Target, a bacterial response regulatory domain-containing protein: MDTCSMPNPILVNDDEPAILKLMARILSKNGHAVDTASNGEEGIKKIEANDYSLILTDIKMPGISGHQVFEHLRNKAKKATPVIGMSGTPWLLDQNNFDAVLQKPSSLKEMLHLIRQFTEK

Starting nanobody, numbered sequentially along its chain: QVQLQESGGGLVQAGGSLRLSCAASGIIISDNDAAWYRQTPGKQRERIAIIRTDGTTKYVDSVKGRFTISRDDAKNTMYLQMNSLIPEDTAVYYCNLGERGPDYLRHFWGRGTQVTVSS

The predicted pose of the binder on its target:
Amino acid sequence: MDTCSMPNPILVNDDEPAILKLMARILSKNGHAVDTASNGEEGIKKIEANDYSLILTDIKMPGISGHQVFEHLRNKAKKATPVIGMSGTPWLLDQNNFDAVLQKPSSLKEMLHLIRQFTEK
Amino acid sequence: QVQLQESGGGLVQAGGSLRLSCAASGIIISDNDAAWYRQTPGKQRERIAIIRTDGTTKYVDSVKGRFTISRDDAKNTMYLQMNSLIPEDTAVYYCNLGERGPDYLRHFWGRGTQVTVSS
């Protein structure tokens, strides 16, 4: 039962290719299956086609934003998958709907700790 | 480990009142910013009221003067007193705590409680 023994992958959605490559490498080395999307449109298509254990999305992307990816996941795809928004802007967002917001850049230790809180179980 | 349990929702006539409660376990409400959000179908959750760790409060204009957020630190419980309800207040209401880490903010969400205001 090959599919039953594998947790669903983490989707990383970011428009910077270097970040996608780095994140995929780090998460894979830490035991996660990883899928990537290079823009919000691709992120939405993958969310519709696949089940993920966690979604990490850049909040500010050209075209479809991370907020819009979140909205699609909840309202169109009707999935409860946890979502971490990633932001290089000040932490002091007035409000947001994500399950967490992670600073860009963040320490590897803090990032992996946060991801564990959503994927263990 | 962390659990947020909303209660107090239901059906109420316009002009009526309800009091929502959110009991927390595994996390201390007074150590975190605590908020009520509400959601209508097809829209994202909107934060309508927040009480900060220092006790200051903020409300969106649509509920200001009618709703009051509060907390009881001894019971580790947050409340939303909703007065002068109107049909536009019909929504699922969620309690929310924002826990800050060094490089992140983690939200904890309750399951939500339905409030329906009939004319």

All structures and effects on binding described here come from a computer model, not from measurement.

## Step 1: Y104N and R106S

What do Y104N and R106S do to the binder's CDR3 loop? Y104 rests against target L102, H113 and L114, while R106 lies against target A100, L114, Q117 and F118 and hydrogen-bonds to Q117.

Result: Predicted affinity decreases sharply, and the binder can no longer be placed reliably. Small polar side chains probably cannot cover this largely hydrophobic patch, though either mutation could be responsible.

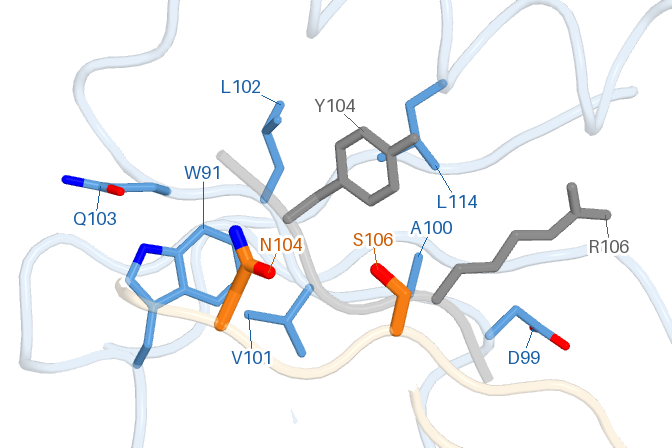
R106S and Y104N, overlaid on the earlier pose, with old side chains gray, new ones orange and target residues, including A100, L102 and L114, blue. These views use one predicted model apiece and draw its polar contacts as dashes; only those that persist from model to model count as bonds in the text.

## Step 2: K58R and R106Y

How does the binder fare with K58R in CDR2 and R106Y? K58 only grazes target D94, whereas R106 bonds to target Q117 beside F118.

Result: The calculation strongly disfavors the pair and finds no dependable binding position. Since K58 makes so little contact, losing the long, flexible arginine at 106 is the likelier cause.

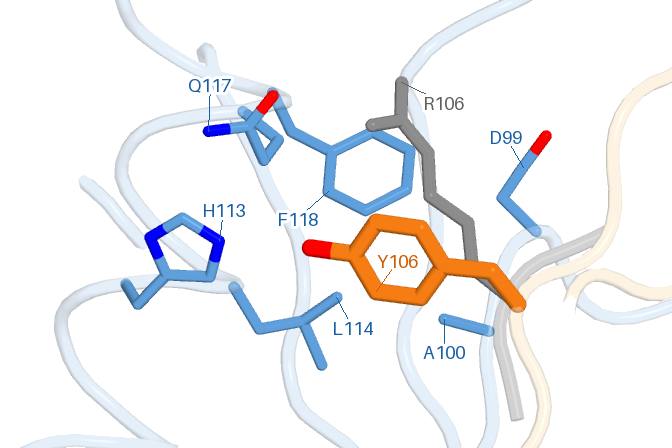
R106Y, overlaid on the earlier pose, near target L114, Q117 and F118.

## Step 3: Y104I and R106G

What if Y104I and R106G replace the tyrosine on target L102, H113 and L114 and the arginine on target Q117 and F118?

Result: This is predicted to be very harmful, and the docking becomes uncertain. Isoleucine is hydrophobic but has no ring, and glycine has no side chain, so much of the patch is presumably left bare.

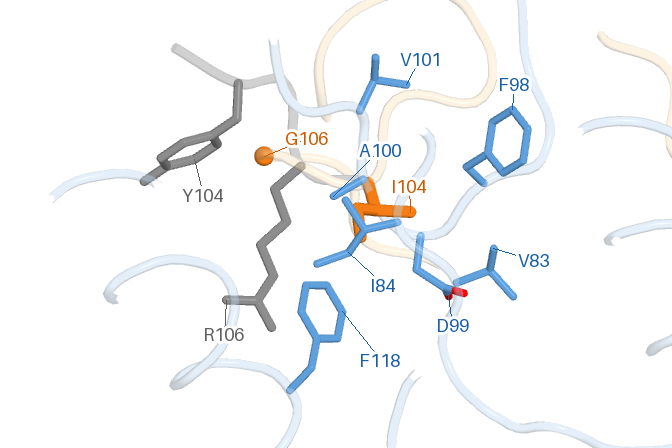
Y104I and R106G, overlaid on the earlier pose, near target A100, V101 and F118.

## Step 4: D103E and H107N

What follows from D103E and H107N in CDR3? Binder D103 pairs backbones with target Q103, touches S106 and E110, and hydrogen-bonds to S107. Binder H107 bonds to target N96 and pairs backbones with D99.

Result: Predicted affinity increases, and both mutations are carried forward. E103 keeps the aspartate's contacts, and N107 adds a hydrogen bond to the backbone of target F98. Binder Y104 gains a bond to target Q117, while binder Q44 and R106 lose some packing. The added hydrogen bonds may explain the gain, but neither mutation is tested alone.

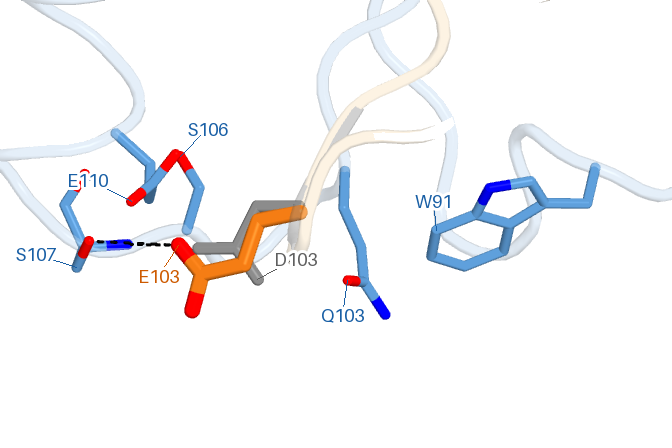
D103E beside target Q103, S106, S107 and E110.

## Step 5: K58R and R100K

Do K58R and R100K, which both preserve charge, make a difference? In the best design so far, K58 forms a salt bridge with target D94, and R100 in CDR3 leans on target W91.

Result: Predicted affinity falls steeply. K100 still reaches W91, but R58 has no lasting contact with the target. The lost salt bridge may contribute, suggesting that side-chain shape matters as well as charge.

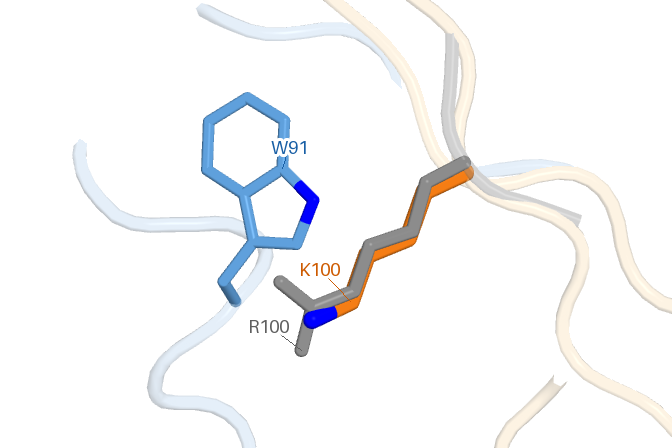
R100K beside target W91.

## Step 6: R100Y and R106H

What happens when R100Y and R106H exchange arginines for rings? R100 touches target W91, and R106 meets target F118 and bonds to Q117.

Result: The exchange is heavily disfavored, leaving no trustworthy model of the complex. Histidine is shorter than arginine and mostly uncharged, so it may fail to reach Q117, although R100Y could share the blame.

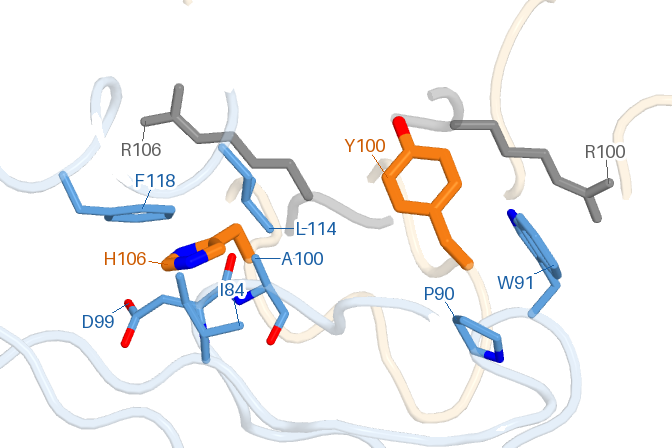
R106H and R100Y, overlaid on the earlier pose, near target W91, L114 and F118.

## Step 7: E103S, R106Q and N107D

How do E103S, R106Q and N107D affect the loop? E103 hydrogen-bonds to target Q103 and S107, R106 to target Q117, and N107 to target N96, F98 and D99.

Result: Predicted affinity decreases greatly, with no clear binding arrangement. One plausible cause is electrostatic, as the loop loses a positive charge and gains a negative one next to the target's acidic D99.

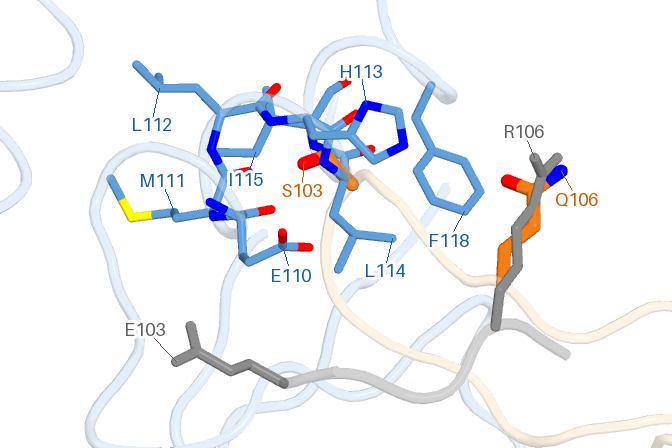
E103S and R106Q, overlaid on the earlier pose, near target E110, L114 and F118.

## Step 8: G101I, Y104H and L105F

What comes of G101I, Y104H and L105F in CDR3? G101 has no stable contact, Y104 covers target L102, H113 and L114 and bonds to Q117, and L105 touches target W91 and pairs backbones with V101.

Result: The set is predicted to be very harmful. H104 loses H113 and Q117, F105 keeps only the backbone pairing, and I101 stays unengaged. Binder P102 also leaves target E110. The smaller ring at 104 probably spans too little of the target helix.

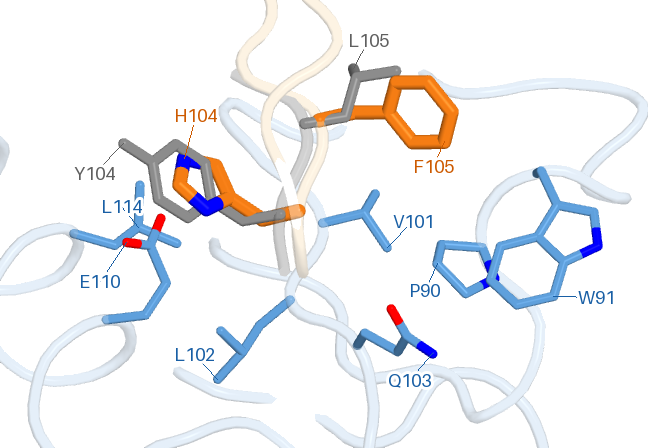
Y104H and L105F among target W91, V101, L102 and L114.

## Step 9: R100Y, E103Y and Y104D

Where do R100Y, E103Y and Y104D lead? R100 sits on target W91, E103 meets target Q103, S106, S107 and E110, and Y104 lies over target L102, H113 and L114.

Result: They lead to a large decrease in predicted affinity and an unresolved pose. Burying a charged aspartate against leucines is likely to be costly, though the new tyrosines may also play a part.

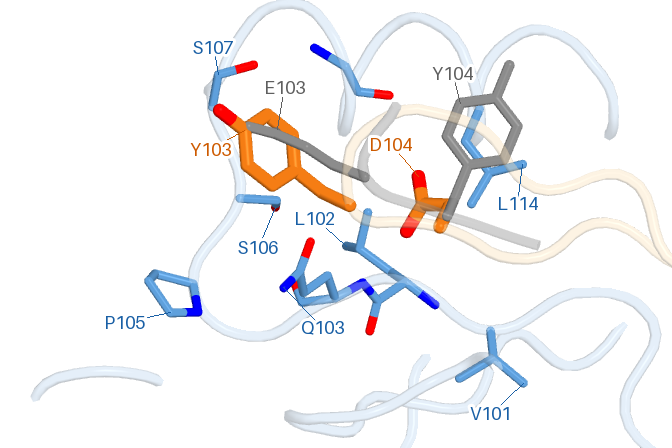
E103Y and Y104D, overlaid on the earlier pose, near target L102, S106, E110 and L114.

## Step 10: G101M and E103G

What is the effect of G101M with E103G? G101 makes no lasting contact, while E103 pairs backbones with target Q103, bonds to S107 and touches S106 and E110.

Result: The calculation favors the pair, which joins the best design so far. G103 retains only the backbone pairing, and M101 finds no steady partner. Binder Q44 trades packing on target N97 for E71, and binder R106 packs less against target Q117. These contacts do not explain the gain, although removing a negative charge near target E110 might help.

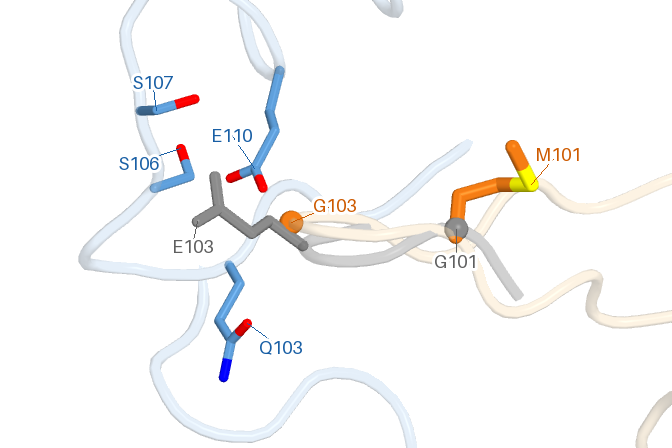
E103G and G101M with target Q103, S106, S107 and E110.

## Step 11: R100T and G103A

How are R100T and G103A received, given that R100 touches target W91 and G103 only pairs backbones with target Q103?

Result: Predicted affinity decreases. T100 still touches W91 and A103 adds contact with target E110, but hydrogen bonds from binder R47 to the target L93 backbone and from binder Y104 to target H113 disappear. Either mutation may shift how the binder sits.

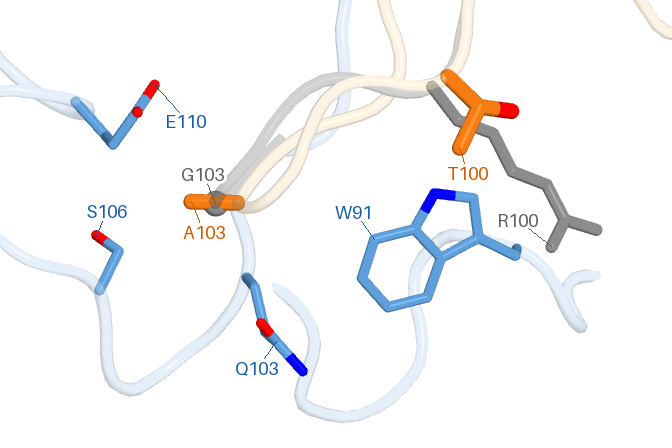
G103A and R100T near target W91, Q103 and E110.

## Step 12: P102G, G103T and Y104N

What about changing consecutive residues with P102G, G103T and Y104N? P102 touches target E110, G103 pairs with target Q103, and Y104 covers target L102, H113 and L114, bonding to H113 and Q117.

Result: The combination is strongly disfavored. T103 bonds to target Q103 and E110 but gives up the backbone pairing, and G102 hardly reaches E110. N104 keeps the leucines and bonds to the Q103 backbone, losing H113 and Q117. The new polar contacts apparently cannot replace the old arrangement.

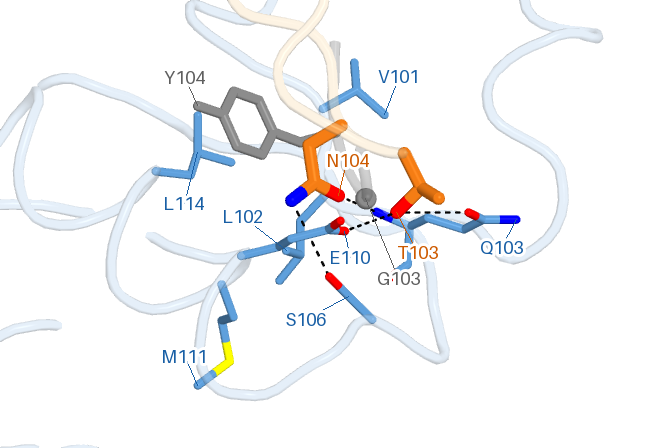
Y104N and G103T among target L102, Q103, E110 and L114.

## Step 13: G103I, Y104H and L105I

What do G103I, Y104H and L105I bring? G103 and L105 pair backbones with target Q103 and V101 respectively, and Y104 spans target L102, H113, L114 and Q117.

Result: Predicted affinity drops a long way. I103 gains packing on target E110 and I105 on target P90 and W91, yet H104 again loses H113 and Q117. The parallel with step 8 points to the missing tyrosine, without isolating it.

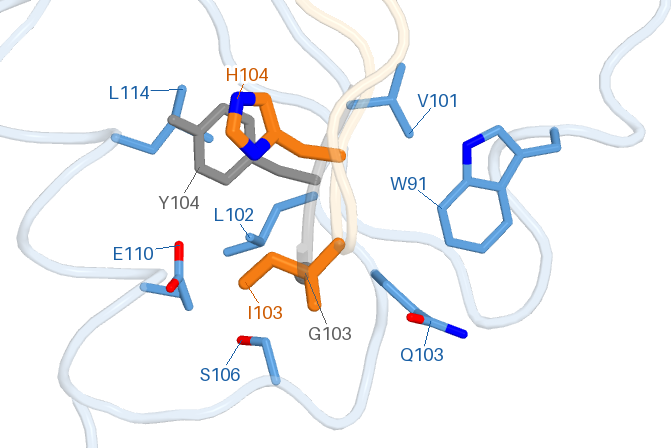
Y104H and G103I near target L102, Q103, E110 and L114.

## Step 14: G103V and L105F

With Y104 left in place, how do G103V and L105F perform? The old residues hold target Q103 and V101 through backbone bonds alone.

Result: The pair is predicted to be harmful. Both backbone pairings survive and V103 reaches target S106 and E110, but F105 adds no packing, and contacts shift at binder framework residues Y37 and R47. Extra bulk may nudge the binder into a poorer fit.

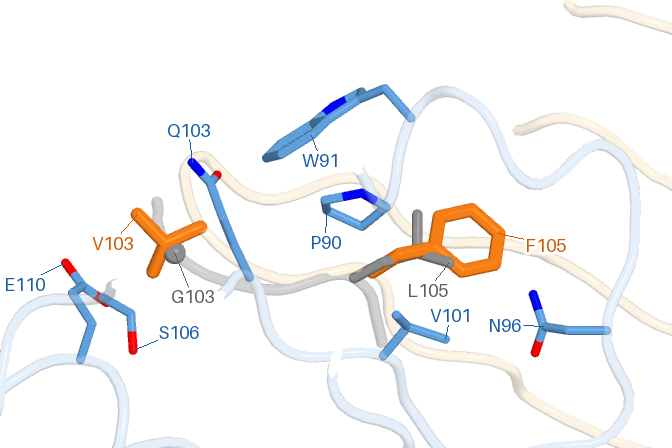
G103V and L105F near target V101, Q103, S106 and E110.

## Step 15: P102Y, Y104W and R106W

What happens with the aromatic mutations P102Y, Y104W and R106W? P102 contacts target E110, Y104 target L102, H113, L114 and Q117, and R106 target Q117 and F118.

Result: The calculation disfavors them by a wide margin and cannot settle on a pose. Although the surface is partly hydrophobic, such large rings probably crowd one another or the target helix.

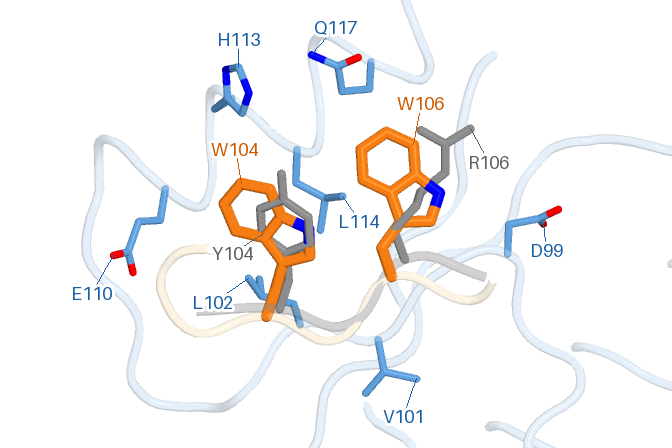
Y104W and R106W near target L102, H113, L114 and Q117.

## Step 16: Y104D and L105H

How does the interface respond to Y104D and L105H? Y104 lies on target L102, H113 and L114, and L105 pairs backbones with target V101.

Result: A large loss of predicted affinity follows, and the binder's placement is unreliable. As in step 9, aspartate seems ill suited to the leucine patch, though the histidine's share is unknown.

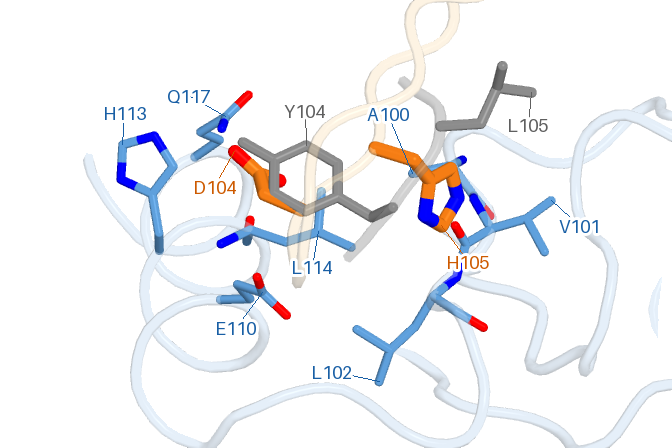
L105H and Y104D, overlaid on the earlier pose, near target V101, L102, H113 and L114.

## Step 17: D31S, R52Y and G98L

What do D31S in CDR1, R52Y in CDR2 and G98L in CDR3 change? R52 hydrogen-bonds to the backbone of target W91, while D31 and G98 have no consistent target contact.

Result: Together they are predicted to be helpful, and all are kept. None of the new side chains steadily touches the target. Binder R47 gains a salt bridge with target D94 and packing on Q95, and binder L105 settles against target V101, while some contacts fade, including binder R100 on target W91. The benefit may be indirect, perhaps through loop shape, and cannot be assigned to one mutation.

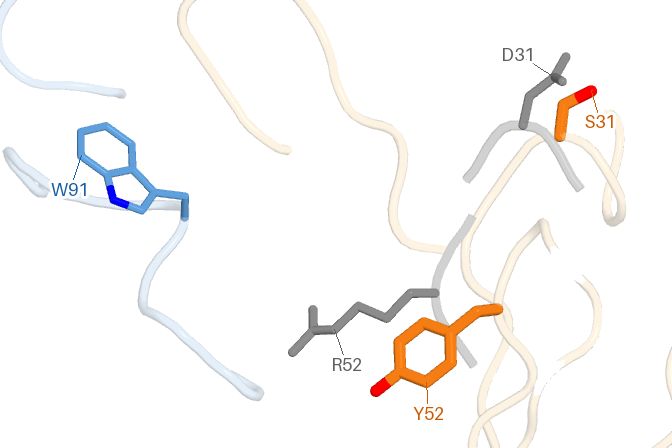
R52Y and D31S with target W91.

## Step 18: P102I, Y104F and R106L

Where do the hydrophobic mutations P102I, Y104F and R106L take the design? P102 brushes target E110, and Y104 covers target L102, H113 and L114 and bonds to Q117. R106 touches target F118 and bonds to Q117 and the D99 backbone.

Result: Predicted affinity decreases markedly. F104 keeps the tyrosine's packing and adds E110, L106 meets L114 and F118, and I102 still only brushes E110. Neither F104 nor L106 has a side chain that can hydrogen-bond, which suggests that packing alone is not enough here.

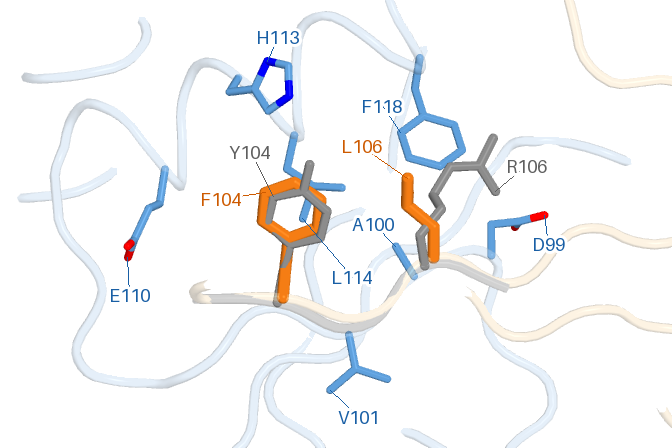
Y104F and R106L among target D99, H113, L114 and F118.

## Step 19: I29L, R106L and N107R

What results from I29L, R106L and N107R? I29 in CDR1 has no regular contact, R106 engages target D99, Q117 and F118, and N107 bonds to target N96, F98 and D99.

Result: The set is predicted to be highly harmful. R107 preserves the asparagine's contacts and adds a bond to the N96 backbone, and L29 stays unengaged, but L106 keeps only F118. Binder Y104 loses its bond to target Q117, and binder R45 loses bonds to target N97, though binder Q44 gains one. Weaker anchoring at Q117 is again a likely contributor.

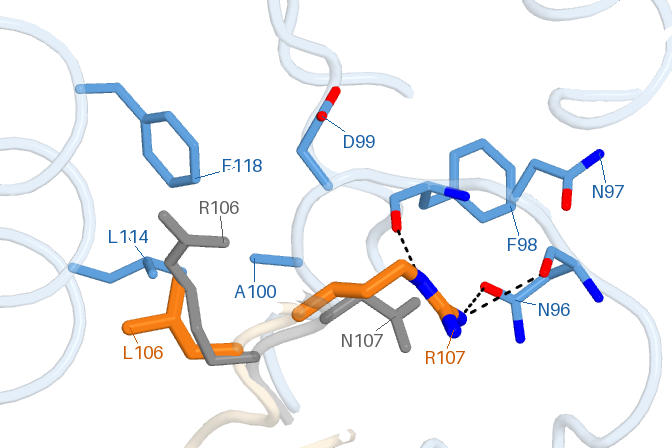
N107R and R106L near target N96, F98, D99 and F118.

## The best design and what the target wants

The best design overall comes from step 17 and carries D31S, R52Y, G98L, G101M, D103G (by way of glutamate) and H107N. Its predicted affinity is far higher than the starting nanobody's, and its interface is modelled with confidence.

Final sequence: QVQLQESGGGLVQAGGSLRLSCAASGIIISSNDAAWYRQTPGKQRERIAIIYTDGTTKYVDSVKGRFTISRDDAKNTMYLQMNSLIPEDTAVYYCNLLERMPGYLRNFWGRGTQVTVSS

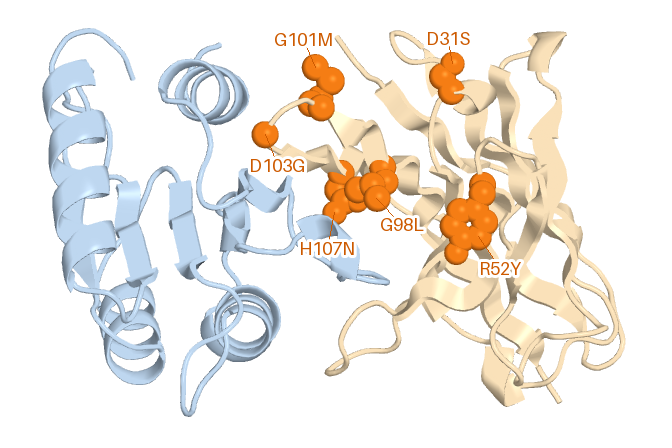
The final complex, with the target pale blue, the binder pale orange and side chains that differ from the start as orange spheres.

The predictions favor a CDR3 whose positions 103, 105 and 107 pair backbones with target Q103, V101 and D99. Glycine, leucine and asparagine fill those positions in the best design. Between them, the preferred side chains combine packing with hydrogen bonding: binder Y104 covers target L102, H113 and L114, binder R106 reaches target F118, and both bond to target Q117. The binder's framework residues Y37, Q44, R45, R47 and W109 complete the interface, mostly along the target loop from D94 to F98, but no alternatives to them are tested.

The calculation argues most strongly against replacing binder Y104 or R106. Every such variant is heavily disfavored, even with phenylalanine at 104, although each carries other mutations too. It also disfavors combinations that enlarge binder G103, replace L105 or include K58R. Extra contacts do not by themselves raise predicted affinity, and several retained mutations lie off the contact surface, so the predictions favor preserving the central contacts while varying the loop residues around them.